Interviewer: The target is a periplasmic protein from Campylobacterota: MKLFATFIFLAFVSFASESSDNLRVQILEKIITEISVNKEIKVWSDNKNILNTLKSHNILNTTDNCEDASIIILQEQNNLLEECSSKTIFVLNYEMLSEIPKSFGALFWKKGRPNIVILKSRIKAQSIQVSNDLKPYLEEKIW

The starting nanobody, numbered sequentially along its chain, is: DVQLVESGGGLVQPGGSLRLSCAASESILVNTTAAWYRQGPGEQRELVAVIIVNGSINYADSVKGRFTISRDNAKNMVYLLMSNLRPEDTAVYYCNRFYGGPWGQGTQVTVSS

Predicted starting complex, target first:
């Protein structure tokens, strides 16, 4: 059994636990601000609570439709339109990494703890650069 | 352990300027997203400015147009230039990696007539 890198929770500067999605969004913001893609970063999510929380934090540029996005945060496989399947995709469930071969990583909870997986071969194939802060979450394959 | 040292705070009159500096004992601010935060009396620590690894910059609405974040990767330094300071900017200012830790002692900024 392969251990996944657990996100080490550090003290947040902004206390925002009033939102049920605020911690998840803070982790997503960390991940996305630590990658580089060939386009301006503009984020869409099929999860309305995540999208609204991203808007309220105002750290990342957001869009209301996936066609204008450069990065997609995907909660449900069925919400990925064919027109958007070639975008940079990050998923919120580990099993979706297998269902969506283009997805470059996942954030999911295991035993009450957030876990991050970033697939090394997929970021290489898509020319996605990651910072030193994301290197501990690189994995060679889906387990 | 990594240490963060903030400096450049002080007492200044409204409308004045200060330049804060952030040094790290290791190269933890290089090739990462870095940020400035502040904590006023009895308040929670809040994000002030962030400089993203790709060079993009975002500010809290309360400081837009008055504050400028920058960094020098060769010196492993991050800066916050504060202009047109207001009494509401009074706080202890901290630097860190975005959503990171541990924290330094911070540097006190006091804006008072």
């Amino acid at each position: 059994m392969k251990l996944f890198a657990t996100f080490i929770f550090l003290a947040f500067v902004s206390f925002a636990s009033e939102s049920s999605d605020n911690l998840r969004v803070q982790i997503l913001e960390k991940i996305i601000t630590e990658i580089s893609v060939n386009k301006e970063i503009k984020v869409w999510s099929d999860n309305k609570n995540i999208l609204n929380t991203l808007k309220s934090h105002n750290i990342l540029n957001t869009t209301d439709n996936c066609e204008d996005a450069s990065i997609i945060i995907l909660q449900e496989q069925n919400n990925l339109l064919e027109e958007c399947s070639s975008k940079t995709i990050f998923v919120l469930n580990y099993e979706m990494l297998s269902e969506i071969p283009k997805s470059f990583g996942a954030l999911f909870w295991k035993k009450g703890r957030p876990n991050i997986v970033i697939l090394k071969s997929r970021i290489k194939a898509q020319s996605i650069q990651v910072s030193n802060d994301l290197k501990p979450y690189l994995e060679e394959k889906i387990w | 352990d990594v240490q963060l040292v903030e400096s450049g705070g002080g007492l200044v009159q409204p409308g004045g300027s200060l330049r804060l500096s952030c040094a790290a004992s290791e190269s933890i601010l290089v090739n990462t997203t870095a940020a400035w935060y502040r904590q006023g009396p009895g308040e929670q620590r809040e994000l002030v400015a962030v400089i993203i690894v790709n060079g993009s910059i975002n500010y809290a609405d309360s400081v837009k147009g008055r504050f400028t974040i920058s960094r020098d990767n060769a010196k492993n330094m991050v800066y916050l230039l504060m202009s047109n300071l207001r009494p509401e900017d009074t706080a202890v200012y901290y630097c860190n990696r975005f959503y990171g830790g541990p924290w330094g002692q911070g540097t006190q900024v006091t804006v008072s007539s």

Designer: All structures and binding outcomes here are computed predictions, and none is an experimental measurement.

Interviewer: What happens with Asn58 to Lys, in the binder's CDR2?

Designer: It is predicted to strengthen binding. Asn58 rests against target Ile59 and hydrogen-bonds to its backbone. Lysine still leans on Ile59 but bonds to target Asn61 instead, a reach that probably outweighs the loss of binder Leu47's contact with Ile59. This becomes the working design.

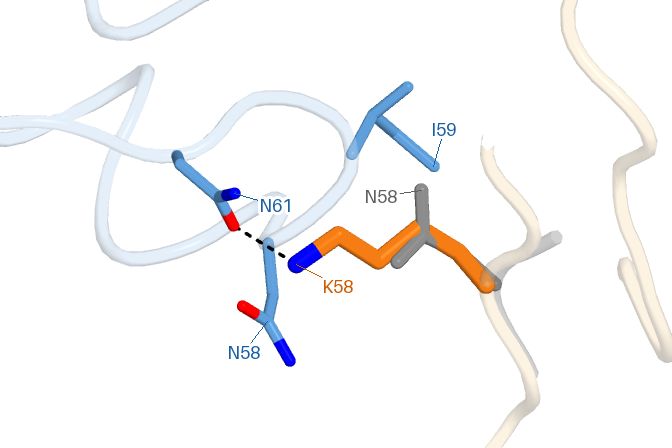
Asn58 to Lys near target Asn58, Ile59 and Asn61, with the old side chain gray, the new one orange and target residues blue. Only one of the repeated predictions is pictured each time, with dashes for its possible hydrogen bonds; the text goes by what most predictions agree on, which may be fewer bonds.

Interviewer: And Lys58 to Thr at the same spot?

Designer: That swap is computed to be unfavorable. Threonine recovers the bond to target Ile59's backbone, but seems too short to lie along that residue or reach Asn61. Lysine stays.

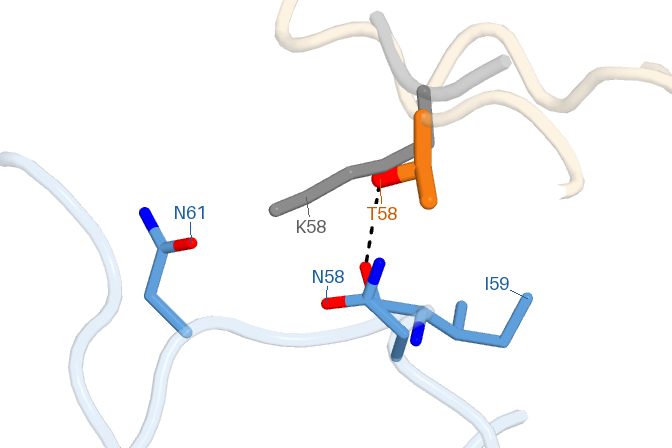
Lys58 to Thr near target Asn58, Ile59 and Asn61.

Interviewer: What about Gly100 to Met, in CDR3?

Designer: This mutant is predicted to bind more tightly. Glycine only grazes target Ala11, whereas methionine settles against target Phe9 and Lys30, plausibly supplying nonpolar surface where there was no side chain. Binder Gln44 also gains a hydrogen bond to target Ser14. Met100 joins the working design.

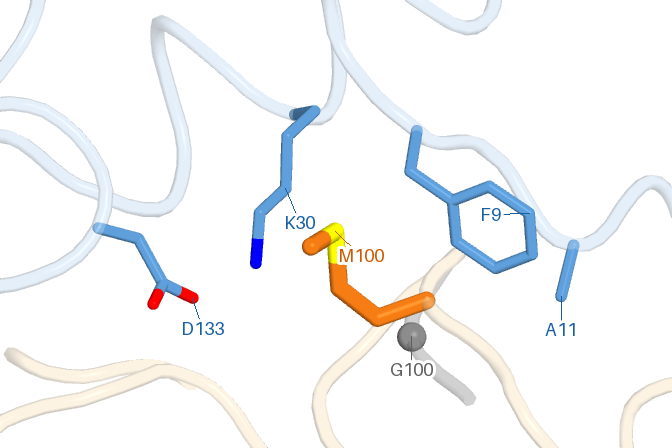
Gly100 to Met near target Phe9, Ala11 and Lys30.

Interviewer: How do Val30 to Gln in CDR1, Lys58 to Trp and Phe98 to Glu in CDR3 fare together?

Designer: They are predicted to weaken binding sharply, and the mutant has no reliable placement on the target. Val30 only brushes target Asn132, but Lys58 supplies the Asn61 bond, and Phe98 covers target Glu29, Lys30, Thr33 and Ile59. A negative charge near Glu29 could be costly, though no swap can be singled out. None is kept.

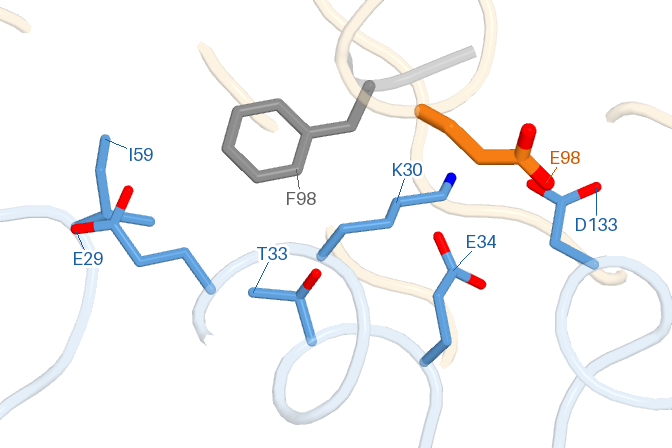
Phe98 to Glu, with the mutant laid onto the earlier design's pose, near target Glu29, Lys30, Thr33 and Ile59.

Interviewer: What does the binder's Thr33 to Gln do, in CDR1?

Designer: It is predicted to be very harmful. The binder's threonine nestles against the target's own Thr33, bonds to that residue's backbone and makes two hydrogen bonds with target Glu34. With glutamine, the model finds no convincing complex. A longer side chain probably cannot fit so close to this helix, and threonine stays.

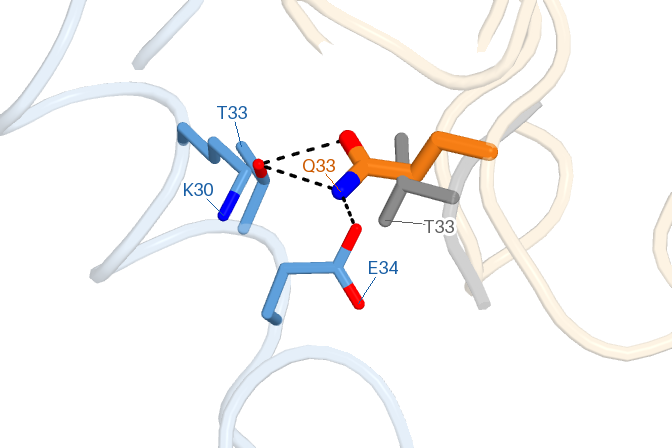
Binder Thr33 to Gln near target Lys30, Thr33 and Glu34.

Interviewer: Suppose Ile52 to Leu and Val53 to Ile, both in CDR2, come with Phe98 to Leu?

Designer: The combination is computed to be favorable. Positions 52 and 53 keep touching target Thr33 and Glu34, respectively. Leu98 retains the backbone bond to target Lys30 and the contacts with Thr33 and Ile59, but no longer covers Glu29 or Lys30. Binder Thr32 and Thr33 each lose a hydrogen bond, so the contacts don't explain the gain. All three swaps enter the working design.

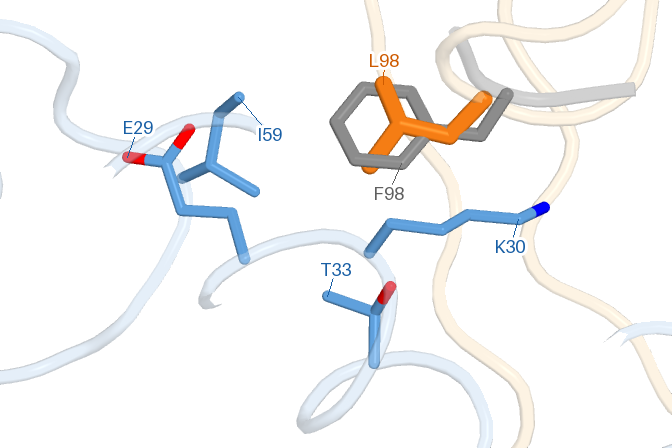
Phe98 to Leu near target Glu29, Lys30, Thr33 and Ile59.

Interviewer: What of Tyr59 to Gly in CDR2, with Leu98 to Arg and Gly101 to Ile in CDR3?

Designer: This mutant is predicted to bind far more weakly, with no dependable docking. Binder Tyr59 only skims target Asn58, and Gly101 has no lasting contact. Arginine at 98 may be ill suited to the site by target Thr33 and Ile59, but adding and removing glycines could also disturb the loops. All three are dropped.

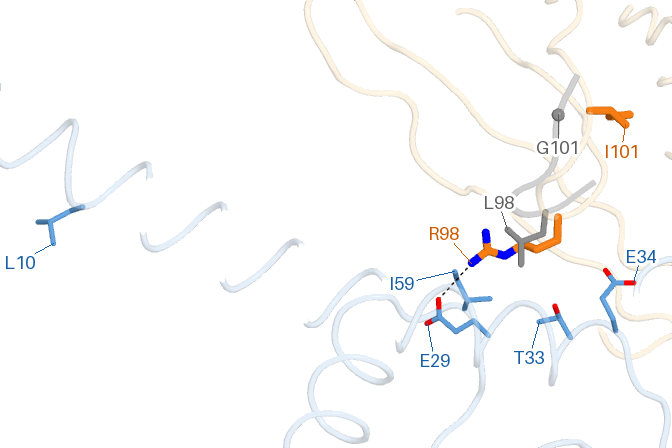
Leu98 to Arg and Gly101 to Ile near target Leu10, Glu29, Thr33 and Ile59.

Interviewer: And Tyr99 to Leu alone, in CDR3?

Designer: That is computed to be strongly unfavorable. The tyrosine spans target Val13, Gln26, Lys30 and Ile59 and hydrogen-bonds to Glu29. Leucine has neither the broad ring nor the hydroxyl, which may be why the mutant cannot be placed with confidence. Tyr99 remains.

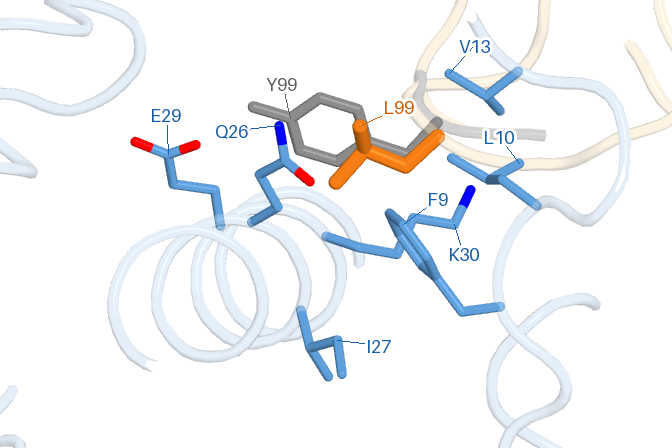
Tyr99 to Leu near target Val13, Gln26, Glu29 and Lys30.

Interviewer: How about Leu29 to Phe, Asn31 to Asp and Ala34 to Lys, all in CDR1?

Designer: Together they are predicted to be helpful. Leu29 has no stable partner, while phenylalanine lies against target Asn132. Position 31 remains marginal, and 34 makes no lasting contact. Nearby, binder Ile28 gains a backbone bond to Asn132, Thr32 trades a Glu34 bond for contact with target Asp133, and binder Thr33 recovers its second Glu34 bond. Although Leu98 slips off target Ile59, CDR1 appears better seated. The three are carried forward, with no way to divide the credit.

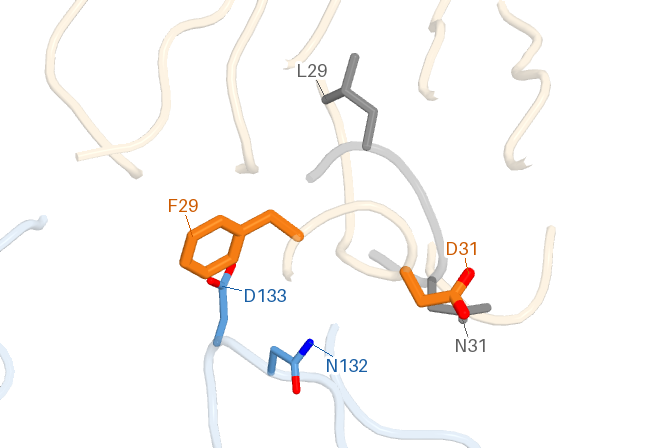
Asn31 to Asp and Leu29 to Phe near target Asn132 and Asp133.

Interviewer: What comes of Leu52 to Phe, Leu98 to Asn and Tyr99 to Arg?

Designer: They are predicted to weaken binding greatly, leaving the complex's geometry uncertain. Both leucines press on target Thr33, and Tyr99 by now adds a backbone bond with target Ala11 to its other contacts. Losing the tyrosine might be enough, given the earlier result, but the effects cannot be separated. The working design is unchanged.

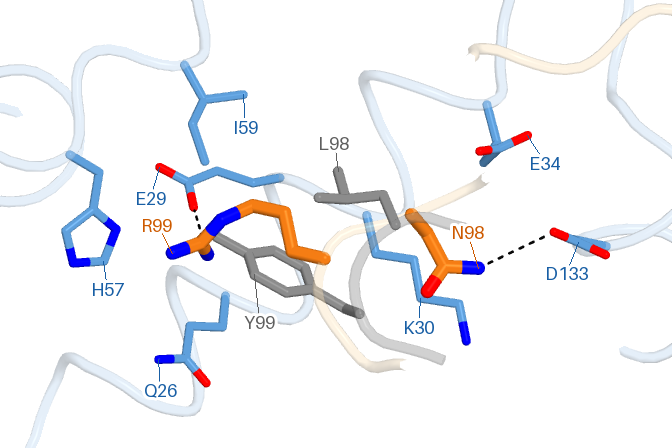
Tyr99 to Arg and Leu98 to Asn near target Gln26, Glu29, Lys30 and Ile59.

Interviewer: What about Ile28 to Glu, in CDR1?

Designer: It is predicted to be harmless, with no clear gain. Either residue bonds to target Asn132 through its own backbone, so the side chain probably matters little. Isoleucine stays.

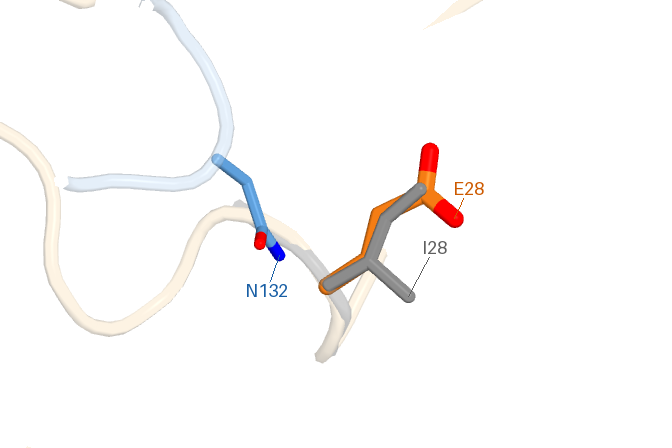
Ile28 to Glu near target Asn132.

Interviewer: And Leu98 to Ala by itself?

Designer: This swap is predicted to be very harmful. Leucine sits against target Thr33 and makes the backbone bond to Lys30, while alanine hardly reaches either. Binder Lys58 picks up contacts with target Asn58 and Leu60, but Tyr37, Gln44 and Arg97 each lose one. The position seems to need nonpolar bulk, so leucine remains.

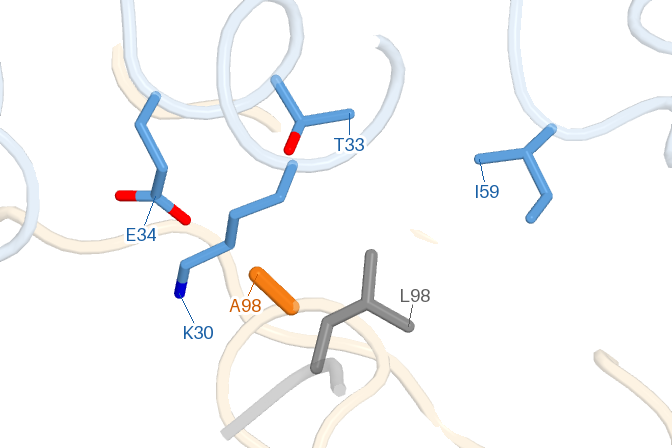
Leu98 to Ala near target Lys30, Thr33, Glu34 and Ile59.

Interviewer: What does Gly101 to Met do?

Designer: It is computed to be about neutral. Glycine brushes target Phe9 and Ala11, and methionine merely brushes Ala11 and Phe12. Binder Leu98 regains target Ile59, but contacts with target Ala11, Val13 and Ser14 go elsewhere. The added bulk appears to find no pocket and is not adopted.

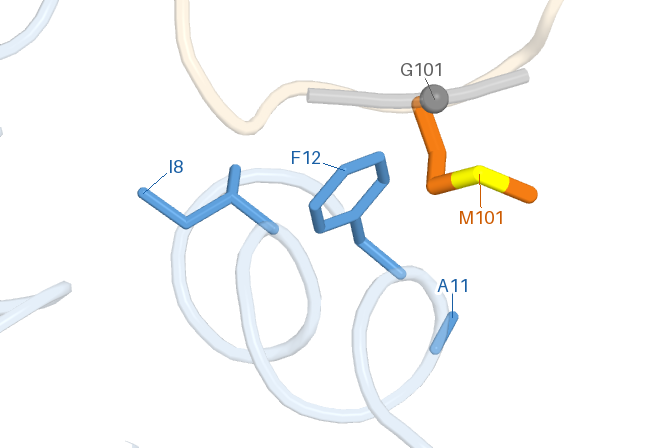
Gly101 to Met near target Ile8, Ala11 and Phe12.

Interviewer: How do Ile28 to Thr and Thr32 to Ser in CDR1 fare with Arg97 to Lys in CDR3?

Designer: The mutant is predicted to bind more weakly. Lysine preserves arginine's salt bridge to target Asp133, but Thr28 lacks the backbone bond to Asn132, and Ser32 scarcely meets Asp133. Binder Asp31 gains an Asn132 bond, while Ile53 and Tyr99 each lose a contact. A looser CDR1 is one possible cause, though no swap is isolated. None is kept.

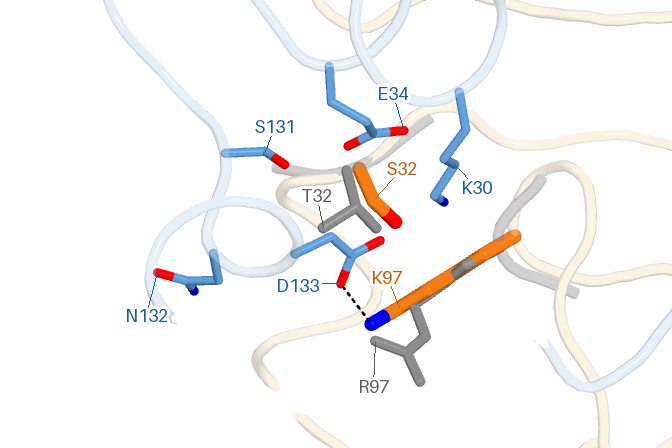
Arg97 to Lys and Thr32 to Ser near target Glu34, Asn132 and Asp133.

Interviewer: And Ile53 to Thr?

Designer: Binding is predicted to be about unchanged. Isoleucine lies across target Glu34, Ile35, Ser36 and Ser131. Threonine instead hydrogen-bonds to Glu34 and the backbone of target Thr33, apparently an even trade. Ile53 stays.

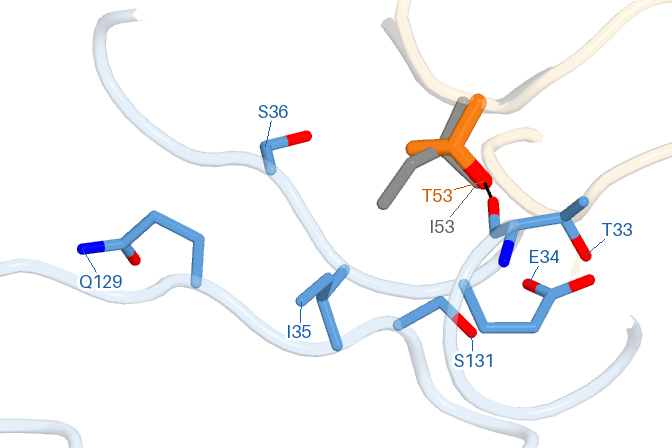
Ile53 to Thr near target Thr33, Glu34, Ile35, Ser36 and Ser131.

Interviewer: Which design comes out best overall?

Designer: The working design carrying Phe29, Asp31, Lys34, Leu52, Ile53, Lys58, Leu98 and Met100. It has a confidently modelled interface and is predicted to bind far more tightly than the start.

Its sequence is: DVQLVESGGGLVQPGGSLRLSCAASESIFVDTTKAWYRQGPGEQRELVAVILINGSIKYADSVKGRFTISRDNAKNMVYLLMSNLRPEDTAVYYCNRLYMGPWGQGTQVTVSS

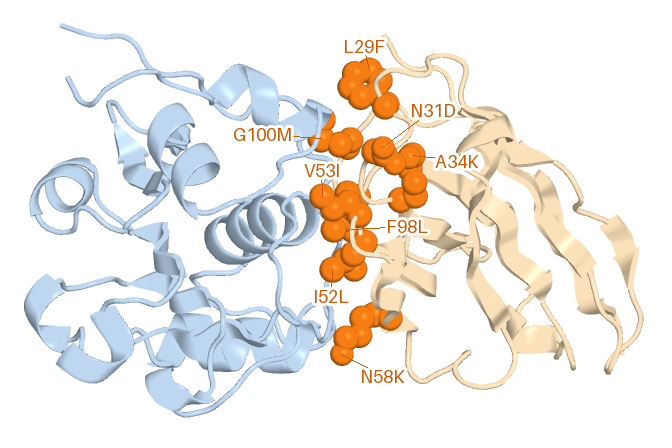
The whole final complex, with the target pale blue, the binder pale orange and side chains that differ from the start as orange spheres.

Interviewer: What does this target want from a binder?

Designer: The predictions favor a close fit along the target helix from Gln26 to Glu34. On the binder, that means compact, hydrogen-bonding threonine at 33, a sizable nonpolar residue such as leucine at 98, tyrosine's ring and hydroxyl at 99, and methionine rather than glycine at 100.

Around that core, they favor Lys58 reaching target Asn61, a positive charge at 97 facing Asp133, and CDR1 seated against Asn132 and Asp133. Binder position 53 accepts nonpolar or hydrogen-bonding contact, while Glu28 and Met101 bring no predicted benefit.

They argue against lengthening binder Thr33 to glutamine, shortening Lys58 to threonine, trimming Leu98 to alanine or replacing Tyr99 with leucine. Polar or charged residues at 98 also look risky, although they appear only alongside other swaps.